Mutating a nanobody against a Pediococcus reductase

The site on this Pediococcus reductase mixes nonpolar side chains with amides, charges and exposed backbone, spread over helices, strands and loops. A binder has to cover the greasy parts while leaving the polar groups with either a partner or access to water.

Target sequence: MLIRYSESNRKVTMGILSFMDGLSNMELINKTIDIFSENDNKLIYLQKNNDQFIGVALVIIDNNCVILDRMAFIPNENTVYNQNDILRSLQSIYPHKRLMGSLKTASVLERFEMSQNHEE

Starting nanobody (VHH): EVQLVESGGGLVQPGRSLTLSCAASGFTVDSYVMGWYRQAPGKQRELVAAIFGGRTNYADSVKGRFTISRDNAKNSIYLQMNSLRPEDTALYYCAALQLTPDGERYWGQGTQVTVSS

The two are predicted to dock like this:
């Protein structure tokens, strides 16, 4: 289940983002949260399971697209199931937008799209 | 009251080993995401290793050299640091992350590790 970020979630969001390669620096994490909180077209979602946050998704909204920019997970929760759960949740939240990846999420998105073709 | 107390830091030569310890009180170490972070002079604090639910995560720079472990009976975590390099020189912090929606992150005061020839 995806929960929209609020400033009361800042500490847990920073902790989860620190587990992602290339974003382990605390100053860079703070700047990233600020950018995604201060822009109308950028959103932070927390992935919740059993009353605990296990992941974070950084999302960019375009006119016709929702872009999964980055994902981070707590140790060993970076699984195909949890990645796909984020993507399915974004499709549900934005049913009339095209779901897209970034350079960092392109392979995850491609695998997700292939799995949906099989399930049909 | 949550407390985290690090120990085991020191001055060592490159290629040697150290073990850091972190004793926790006010919570059980298996209930939070426990981790080691480090801050080198003039740099920002960064993740080294984390453990939760018997599962671990490591920074790429320490994979294969460092091992995080947890002892629930002693309510403690450890960092075994092998093959130490000068770039591992930093203040090492124990951290605890509560995963609830209003969760807190707790820090110890740190233990210094200096790797110098």
């Amino acid at each position: 289940m995806l929960i929209r970020y609020s400033e009361s979630n800042r500490k847990v969001t920073m902790g989860i983002l620190s587990f992602m390669d290339g974003l382990s620096n605390m100053e860079l994490i703070n700047k990233t949260i600020d950018i995604f909180s201060e822009n109308d077209n950028k959103l932070i979602y927390l992935q919740k399971n059993n009353d605990q946050f296990i992941g974070v998704a950084l999302v960019i909204i375009d006119n016709n697209c929702v872009i999964l920019d980055r994902m981070a997970f707590i140790p060993n929760e970076n699984t195909v199931y949890n990645q796909n759960d984020i993507l399915r949740s974004l499709q549900s939240i934005y049913p009339h937008k095209r779901l897209m990846g970034s350079l960092k999420t392109a392979s995850v998105l491609e695998r997700f799209e292939m799995s949906q073709n099989h399930e049909e | 009251e949550v407390q985290l107390v690090e120990s085991g830091g020191g001055l060592v030569q490159p290629g040697r080993s150290l073990t850091l310890s972190c004793a926790a009180s006010g919570f059980t170490v298996d209930s939070y995401v426990m981790g080691w972070y480090r801050q080198a002079p003039g740099k920002q604090r960064e993740l080294v290793a984390a453990i939760f639910g018997g599962r671990t995560n490591y920074a790429d720079s320490v994979k294969g050299r460092f091992t995080i472990s947890r002892d629930n009976a002693k309510n403690s975590i450890y960092l075994q640091m092998n093959s130490l390099r000068p770039e591992d020189t930093a203040l090492y912090y124990c951290a605890a992350l509560q995963l609830t929606p209003d969760g807190e992150r707790y820090w110890g005061q740190g233990t210094q590790v200096t790797v110098s020839s």

Every structure and binding outcome here is computed, and none is measured. Residues are numbered sequentially along each chain, not by an antibody scheme.

In the starting model, binder Val33, Leu47, Ala50 and Leu97 gather around target Phe19. In CDR3, binder Leu99 pairs its backbone with target Phe53, and binder Glu104 forms a salt bridge with target Lys11. CDR2 lies against the target loop of Ile74, Pro75 and Asn76, while the framework reaches target Ser18, Met26 and Glu27. Each design is made from, and compared with, the best so far, called the reference.

Design 1 carries p.Phe52Lys in CDR2, and predicted affinity is about unchanged. The phenylalanine rests on target Ile74, whereas the lysine lies against target Asn76. An aromatic ring seems dispensable here. The starting nanobody remains the reference.

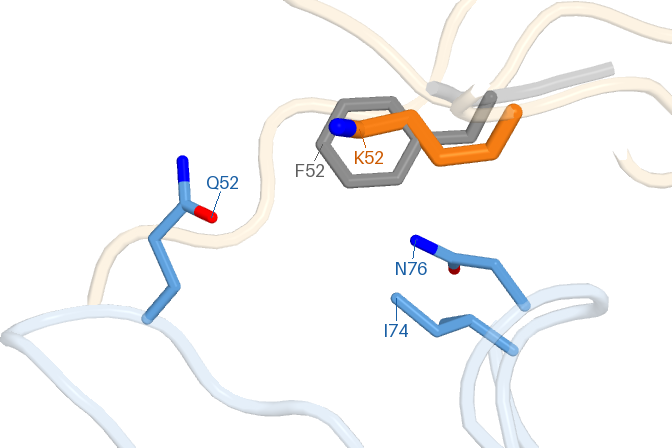
Binder p.Phe52Lys beside target Gln52, Ile74 and Asn76, with the old side chain gray, the new one orange and target residues blue. Throughout, dashed lines are the polar contacts of just the one model drawn; the discussion ignores those that don't recur across predictions.

Design 2 combines p.Phe52Tyr in CDR2 with p.Thr100Met and p.Arg105Gln in CDR3. It is predicted to bind better. Binder Tyr52 keeps the contact with target Ile74 and extends it to Pro75 and Asn76. Binder Met100, like the threonine, only grazes target Val12, Asp51 and Phe53. Binder Gln105 stays peripheral but removes a positive charge near target Lys11. Broader packing or reduced repulsion could contribute, though no single mutation can take the credit. All three enter the new reference.

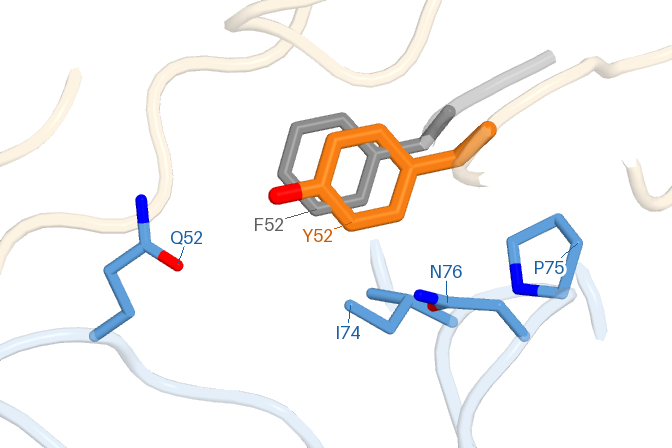
Binder p.Phe52Tyr with target Gln52, Ile74, Pro75 and Asn76.

Design 3 introduces p.Tyr52Lys, which leaves the modelled interaction much as it was. The tyrosine's packing along target Ile74, Pro75 and Asn76 is lost, and the lysine finds no lasting partner. That this costs so little suggests the ring alone does not account for the gain in design 2. The reference keeps Tyr52.

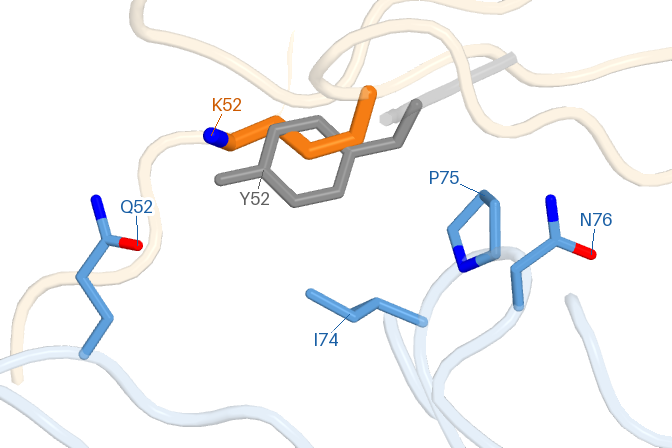
Binder p.Tyr52Lys near target Gln52, Ile74, Pro75 and Asn76.

Design 4 makes the CDR3 mutation p.Leu97Ile, and predicted affinity decreases sharply. The leucine sits on the target helix at Val12, Gly15 and Phe19, where the glycine leaves room for a side chain to approach closely. With isoleucine, the nanobody cannot be placed reliably. Moving the branch point next to the backbone may spoil a close fit, but there are no dependable new contacts to confirm it. Leu97 stays.

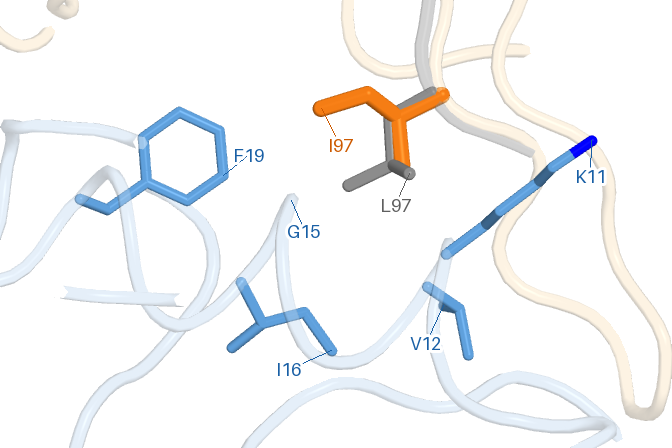
Binder p.Leu97Ile with target Lys11, Val12, Gly15, Ile16 and Phe19.

Design 5 brings together p.Gly53Ile and p.Asn57Val in CDR2 and p.Glu104Gln in CDR3. Predicted affinity holds roughly level. Binder position 53 only brushes target Asn76 before and after. Binder Val57 packs against target Phe19, replacing the asparagine's hydrogen bond to that residue's backbone and its contact with target Pro75. Binder Gln104 gives up the salt bridge to target Lys11. These polar contacts may be worth little, or gains and losses may cancel. None of the mutations is kept.

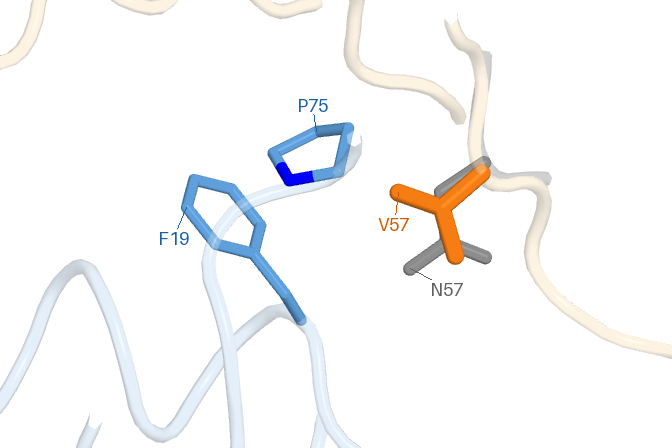
Binder p.Asn57Val beside target Phe19 and Pro75.

Design 6 changes CDR3 through p.Leu97Pro, p.Leu99Phe and p.Pro101Leu, and is expected to be a far weaker binder. In the reference, Leu97 covers the target helix, Leu99 lies on target Gln52 and Ile74, and Pro101 rests on target Phe53. The variant has no trustworthy bound arrangement. Proline removes a backbone NH, phenylalanine adds bulk and leucine relaxes a constrained position, so any of them might distort the loop. The reference stands.

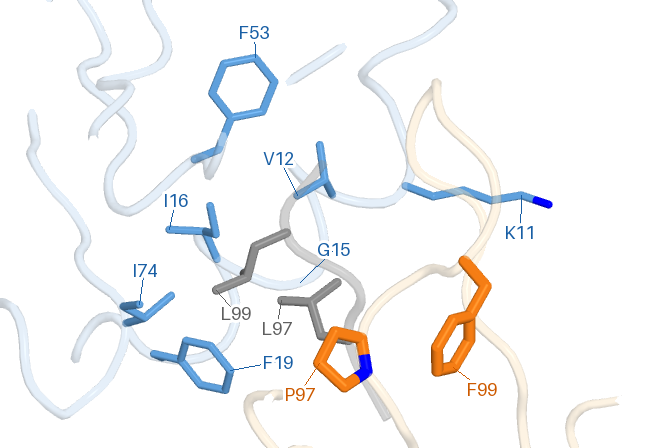
Binder p.Leu97Pro and p.Leu99Phe, laid onto the earlier design's pose, with target Val12, Gly15, Phe19, Phe53 and Ile74.

Design 7 carries p.Arg55Gly in CDR2, which is expected to enhance affinity. The arginine lies against target Pro75 and Asn76, while the glycine hardly reaches them, so packing does not explain the gain. Perhaps holding a long, charged side chain against a neutral loop costs more than it returns, or glycine lets CDR2 turn more comfortably. Gly55 is carried forward.

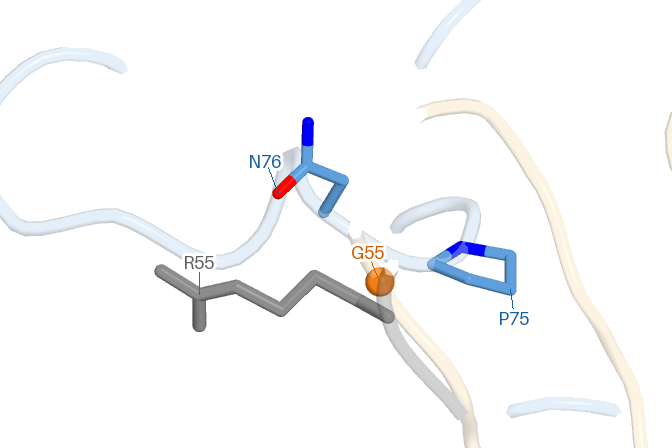
Binder p.Arg55Gly next to target Pro75 and Asn76.

Design 8 touches each CDR with p.Val33Met, p.Tyr52Ile and p.Leu97Thr. The modelled interaction gets weaker. Binder Met33 keeps target Phe19 but trades Ile74 and Pro75 for Gly15. Binder Ile52 still meets target Ile74 and Pro75, without the hydrogen bond that the reference's tyrosine now makes to target Gln52. The smaller, polar Thr97 loses the leucine's packing on the target helix.

Framework contacts shift too: binder Tyr37 leaves target Ser18 for Met26, and binder Leu47 leaves target Phe19 for Ser18 and Ser24. Disruption around target Phe19 is a plausible cause, though the mutations cannot be separated. All are dropped.

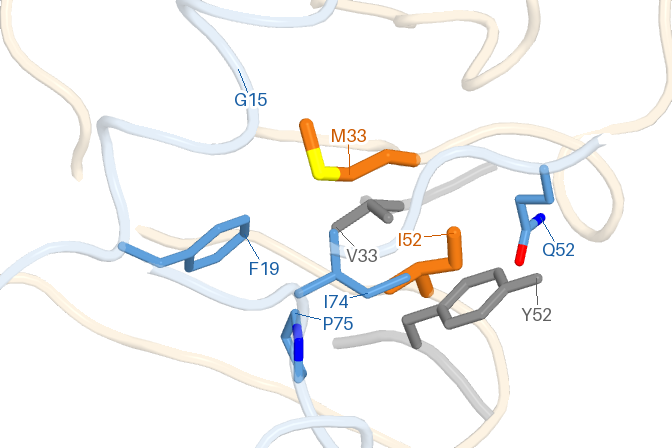
Binder p.Tyr52Ile and p.Val33Met with target Gly15, Phe19, Gln52, Ile74 and Pro75.

Design 9 places p.Asp102Pro in CDR3, and predicted affinity increases. The aspartate only skims target Ser8. The proline settles against it and makes a backbone hydrogen bond to target Asn9, taking over that role from binder Pro101, which gains contact with target Asp51. The loop appears to sit better in this arrangement, and shedding a negative charge may also help. Pro102 joins the reference.

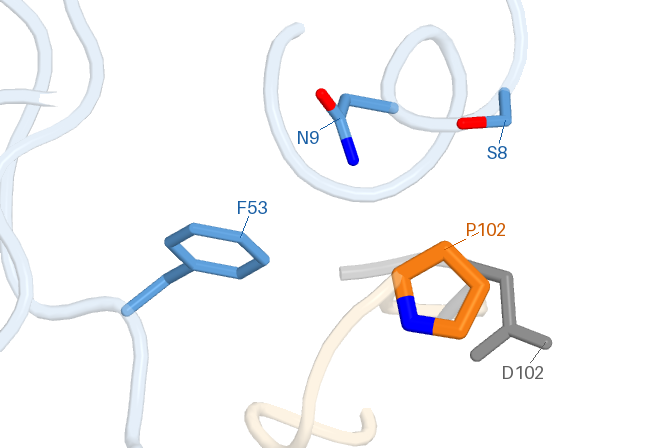
Binder p.Asp102Pro with target Ser8, Asn9 and Phe53.

Design 10, with p.Leu97Tyr, is predicted to bind far worse. The leucine's fit against target Val12, Gly15 and Phe19 gives way to a complex too uncertain to interpret. A phenol ring is probably too bulky for the space. Taken with the isoleucine result, this suggests that shape matters here as well as hydrophobicity. The reference retains leucine.

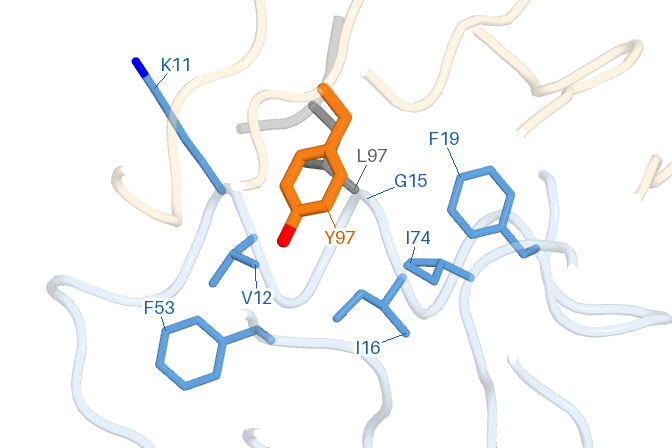
Binder p.Leu97Tyr among target residues including Val12, Gly15, Ile16 and Phe19.

Design 11 has p.Gly54Arg in CDR2, with no appreciable change in predicted affinity. Glycine and arginine both make only glancing contact with target Asn76. The added bulk and charge seem to find neither a partner nor an obstacle, and the mutation is not kept.

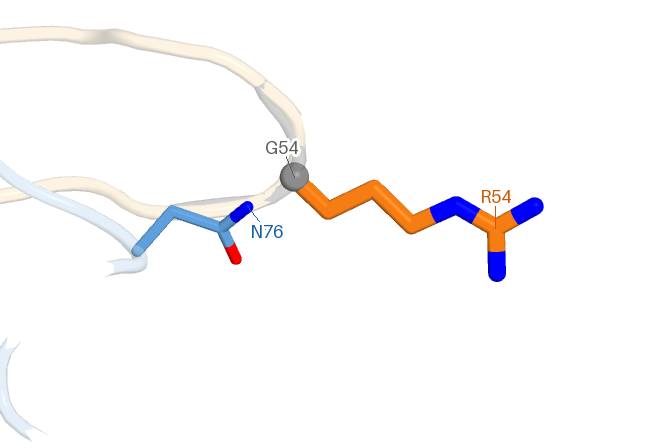
Binder p.Gly54Arg near target Asn76.

Design 12 shortens a CDR3 side chain with p.Glu104Asp and is predicted to bind about as well. In the current reference the glutamate simply lies against target Lys11, whereas the aspartate forms a salt bridge with it. Such ion pairs compete with hydration, which may explain the lack of benefit and would fit design 5. Glu104 remains.

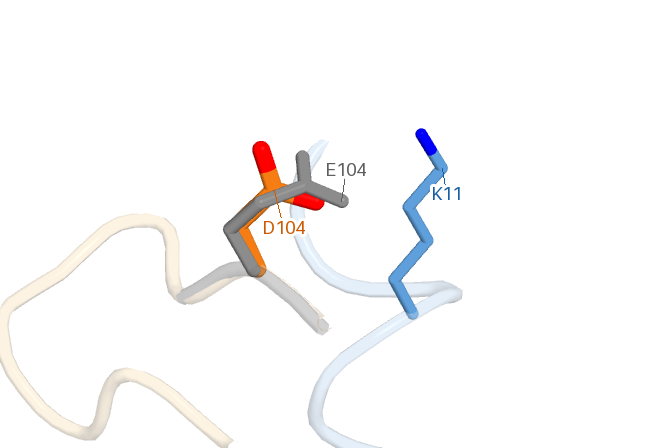
Binder p.Glu104Asp beside target Lys11.

Design 13 introduces p.Asn57Phe, and the modelled interaction is of similar strength. The asparagine's hydrogen bond to the target Phe19 backbone and its contact with target Pro75 are exchanged for packing against Phe19. Meanwhile, binder Leu97 loses touch with that same residue, so the new contact may merely offset the old ones. The reference keeps Asn57.

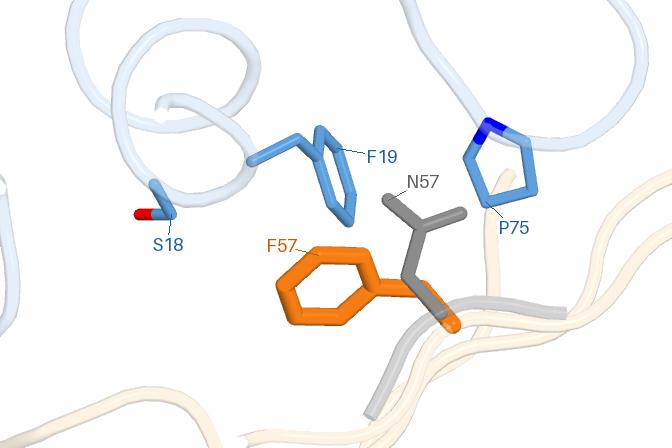
Binder p.Asn57Phe with target Ser18, Phe19 and Pro75.

Design 14 combines p.Gly55Lys, p.Pro102Asp and p.Gln105Arg, which together are expected to reduce affinity greatly. Binder Lys55 leans on target Pro75 and Asn76, as arginine once did. Binder Asp102 loses the packing on target Ser8, and the hydrogen bond to target Asn9 returns to binder Pro101, which lets go of target Asp51. Binder Arg105 restores a positive charge loosely placed near target Lys11, and binder Asn57 slips off target Pro75. The set undoes all or part of each earlier gain, so the loss is plausibly cumulative. It is discarded.

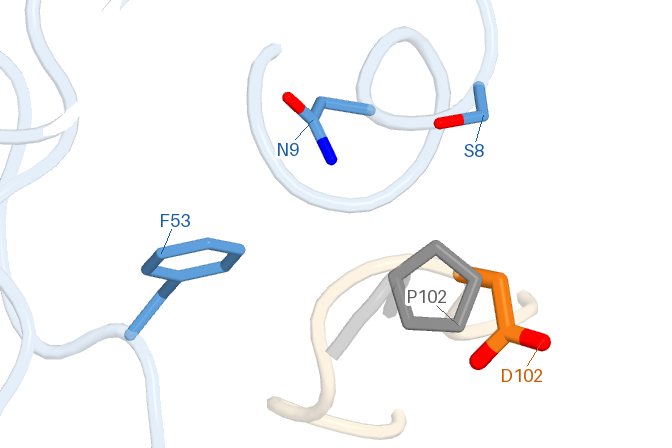
Binder p.Pro102Asp with target Ser8, Asn9 and Phe53.

Design 15 carries p.Pro102Gly alone, and predicted affinity stays about the same. Glycine preserves the backbone hydrogen bond to target Asn9, although the packing on target Ser8 disappears, as does that of binder Asn57 on target Pro75. Since flexible glycine matches rigid proline, the gain in design 9 more likely reflects this backbone contact or the removal of aspartate than the ring itself. Pro102 is retained.

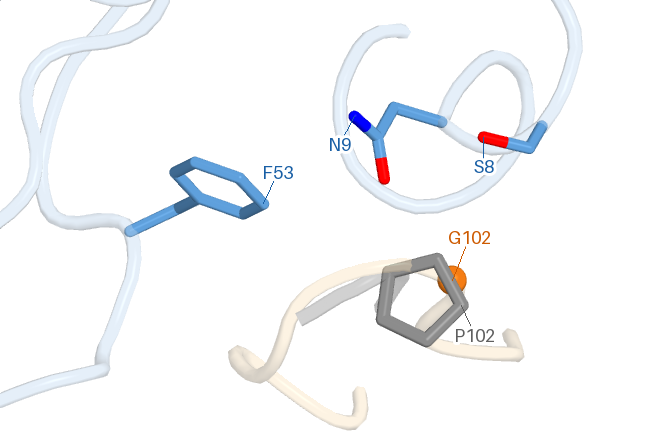
Binder p.Pro102Gly beside target Ser8, Asn9 and Phe53.

Design 16 makes p.Thr56Val in CDR2 and is expected to be a comparable binder. A methyl replaces a hydroxyl on a side chain of similar shape, and both residues scarcely reach target Pro75. Polarity seems to matter little at this edge. The reference is unchanged.

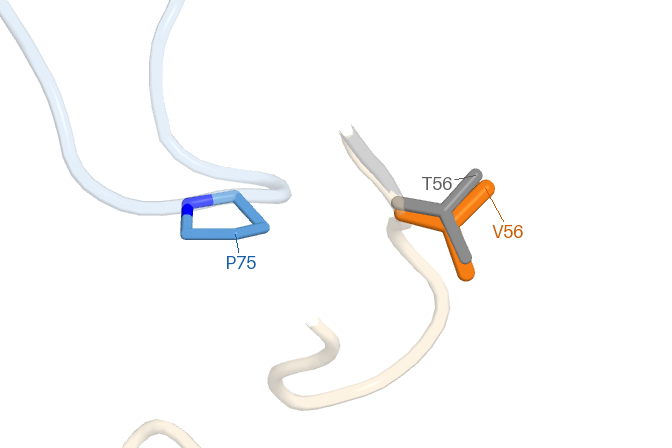
Binder p.Thr56Val near target Pro75.

Design 17 introduces p.Gly54Ser, leaving predicted affinity essentially level. The serine hydrogen-bonds to target Asn76, which the glycine only brushes. This bond probably replaces similar ones with water, and the result agrees with the position's tolerance of arginine. It is not carried forward.

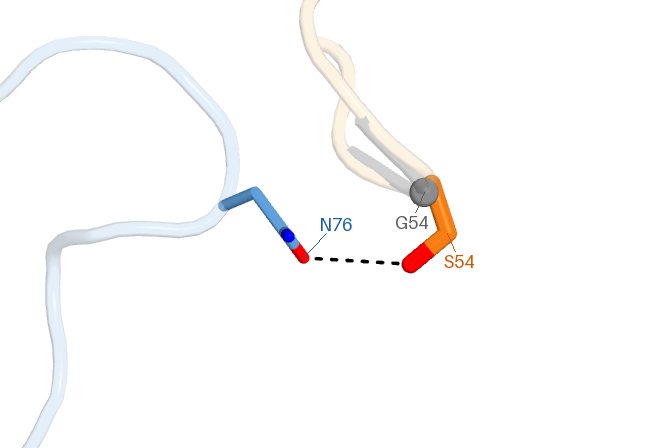
Binder p.Gly54Ser with target Asn76.

The best design overall is design 9, carrying p.Phe52Tyr, p.Arg55Gly, p.Thr100Met, p.Asp102Pro and p.Arg105Gln. It is predicted to bind far better than the starting nanobody, and its interface is modelled with confidence.

Final sequence: EVQLVESGGGLVQPGRSLTLSCAASGFTVDSYVMGWYRQAPGKQRELVAAIYGGGTNYADSVKGRFTISRDNAKNSIYLQMNSLRPEDTALYYCAALQLMPPGEQYWGQGTQVTVSS

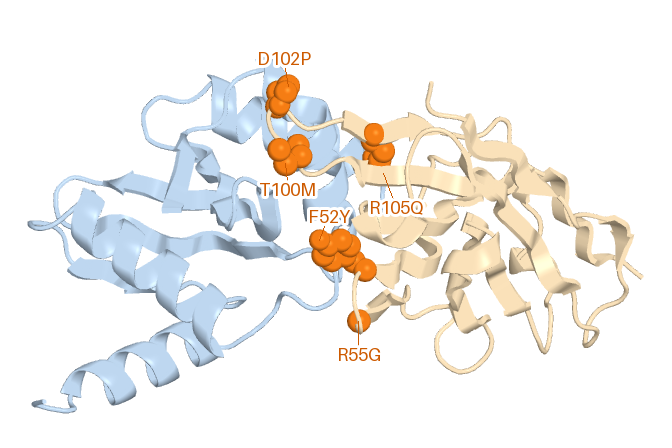
The whole final complex, with the target pale blue, the binder pale orange and side chains that differ from the start as orange spheres.

The predictions favor a binder that surrounds target Phe19 with modest nonpolar side chains, here Val33, Leu47, Ala50 and Leu97. Leucine at binder position 97 is the clearest preference, since isoleucine or tyrosine alone sharply lowers predicted affinity. The modelled interface also rests on binder Leu99 pairing backbones with target Phe53, binder Pro101 lying on target Asp51 and Phe53, and binder Tyr37 and Arg45 hydrogen-bonding to target Ser18 and Met26, respectively, although none of these is tested singly.

Around that core, the predictions favor glycine over arginine at binder position 55, and proline or glycine at 102, with the backbone reaching target Asn9. Binder Tyr52, Met100 and Gln105 are supported only as a group. Binder positions 52, 54, 56, 57 and 104 tolerate the single replacements tried, and an extra peripheral hydrogen bond or salt bridge brings no clear predicted gain. The changes to avoid in the binder are reshaping Leu97, returning aspartate to 102 and placing a long, positively charged side chain at 55.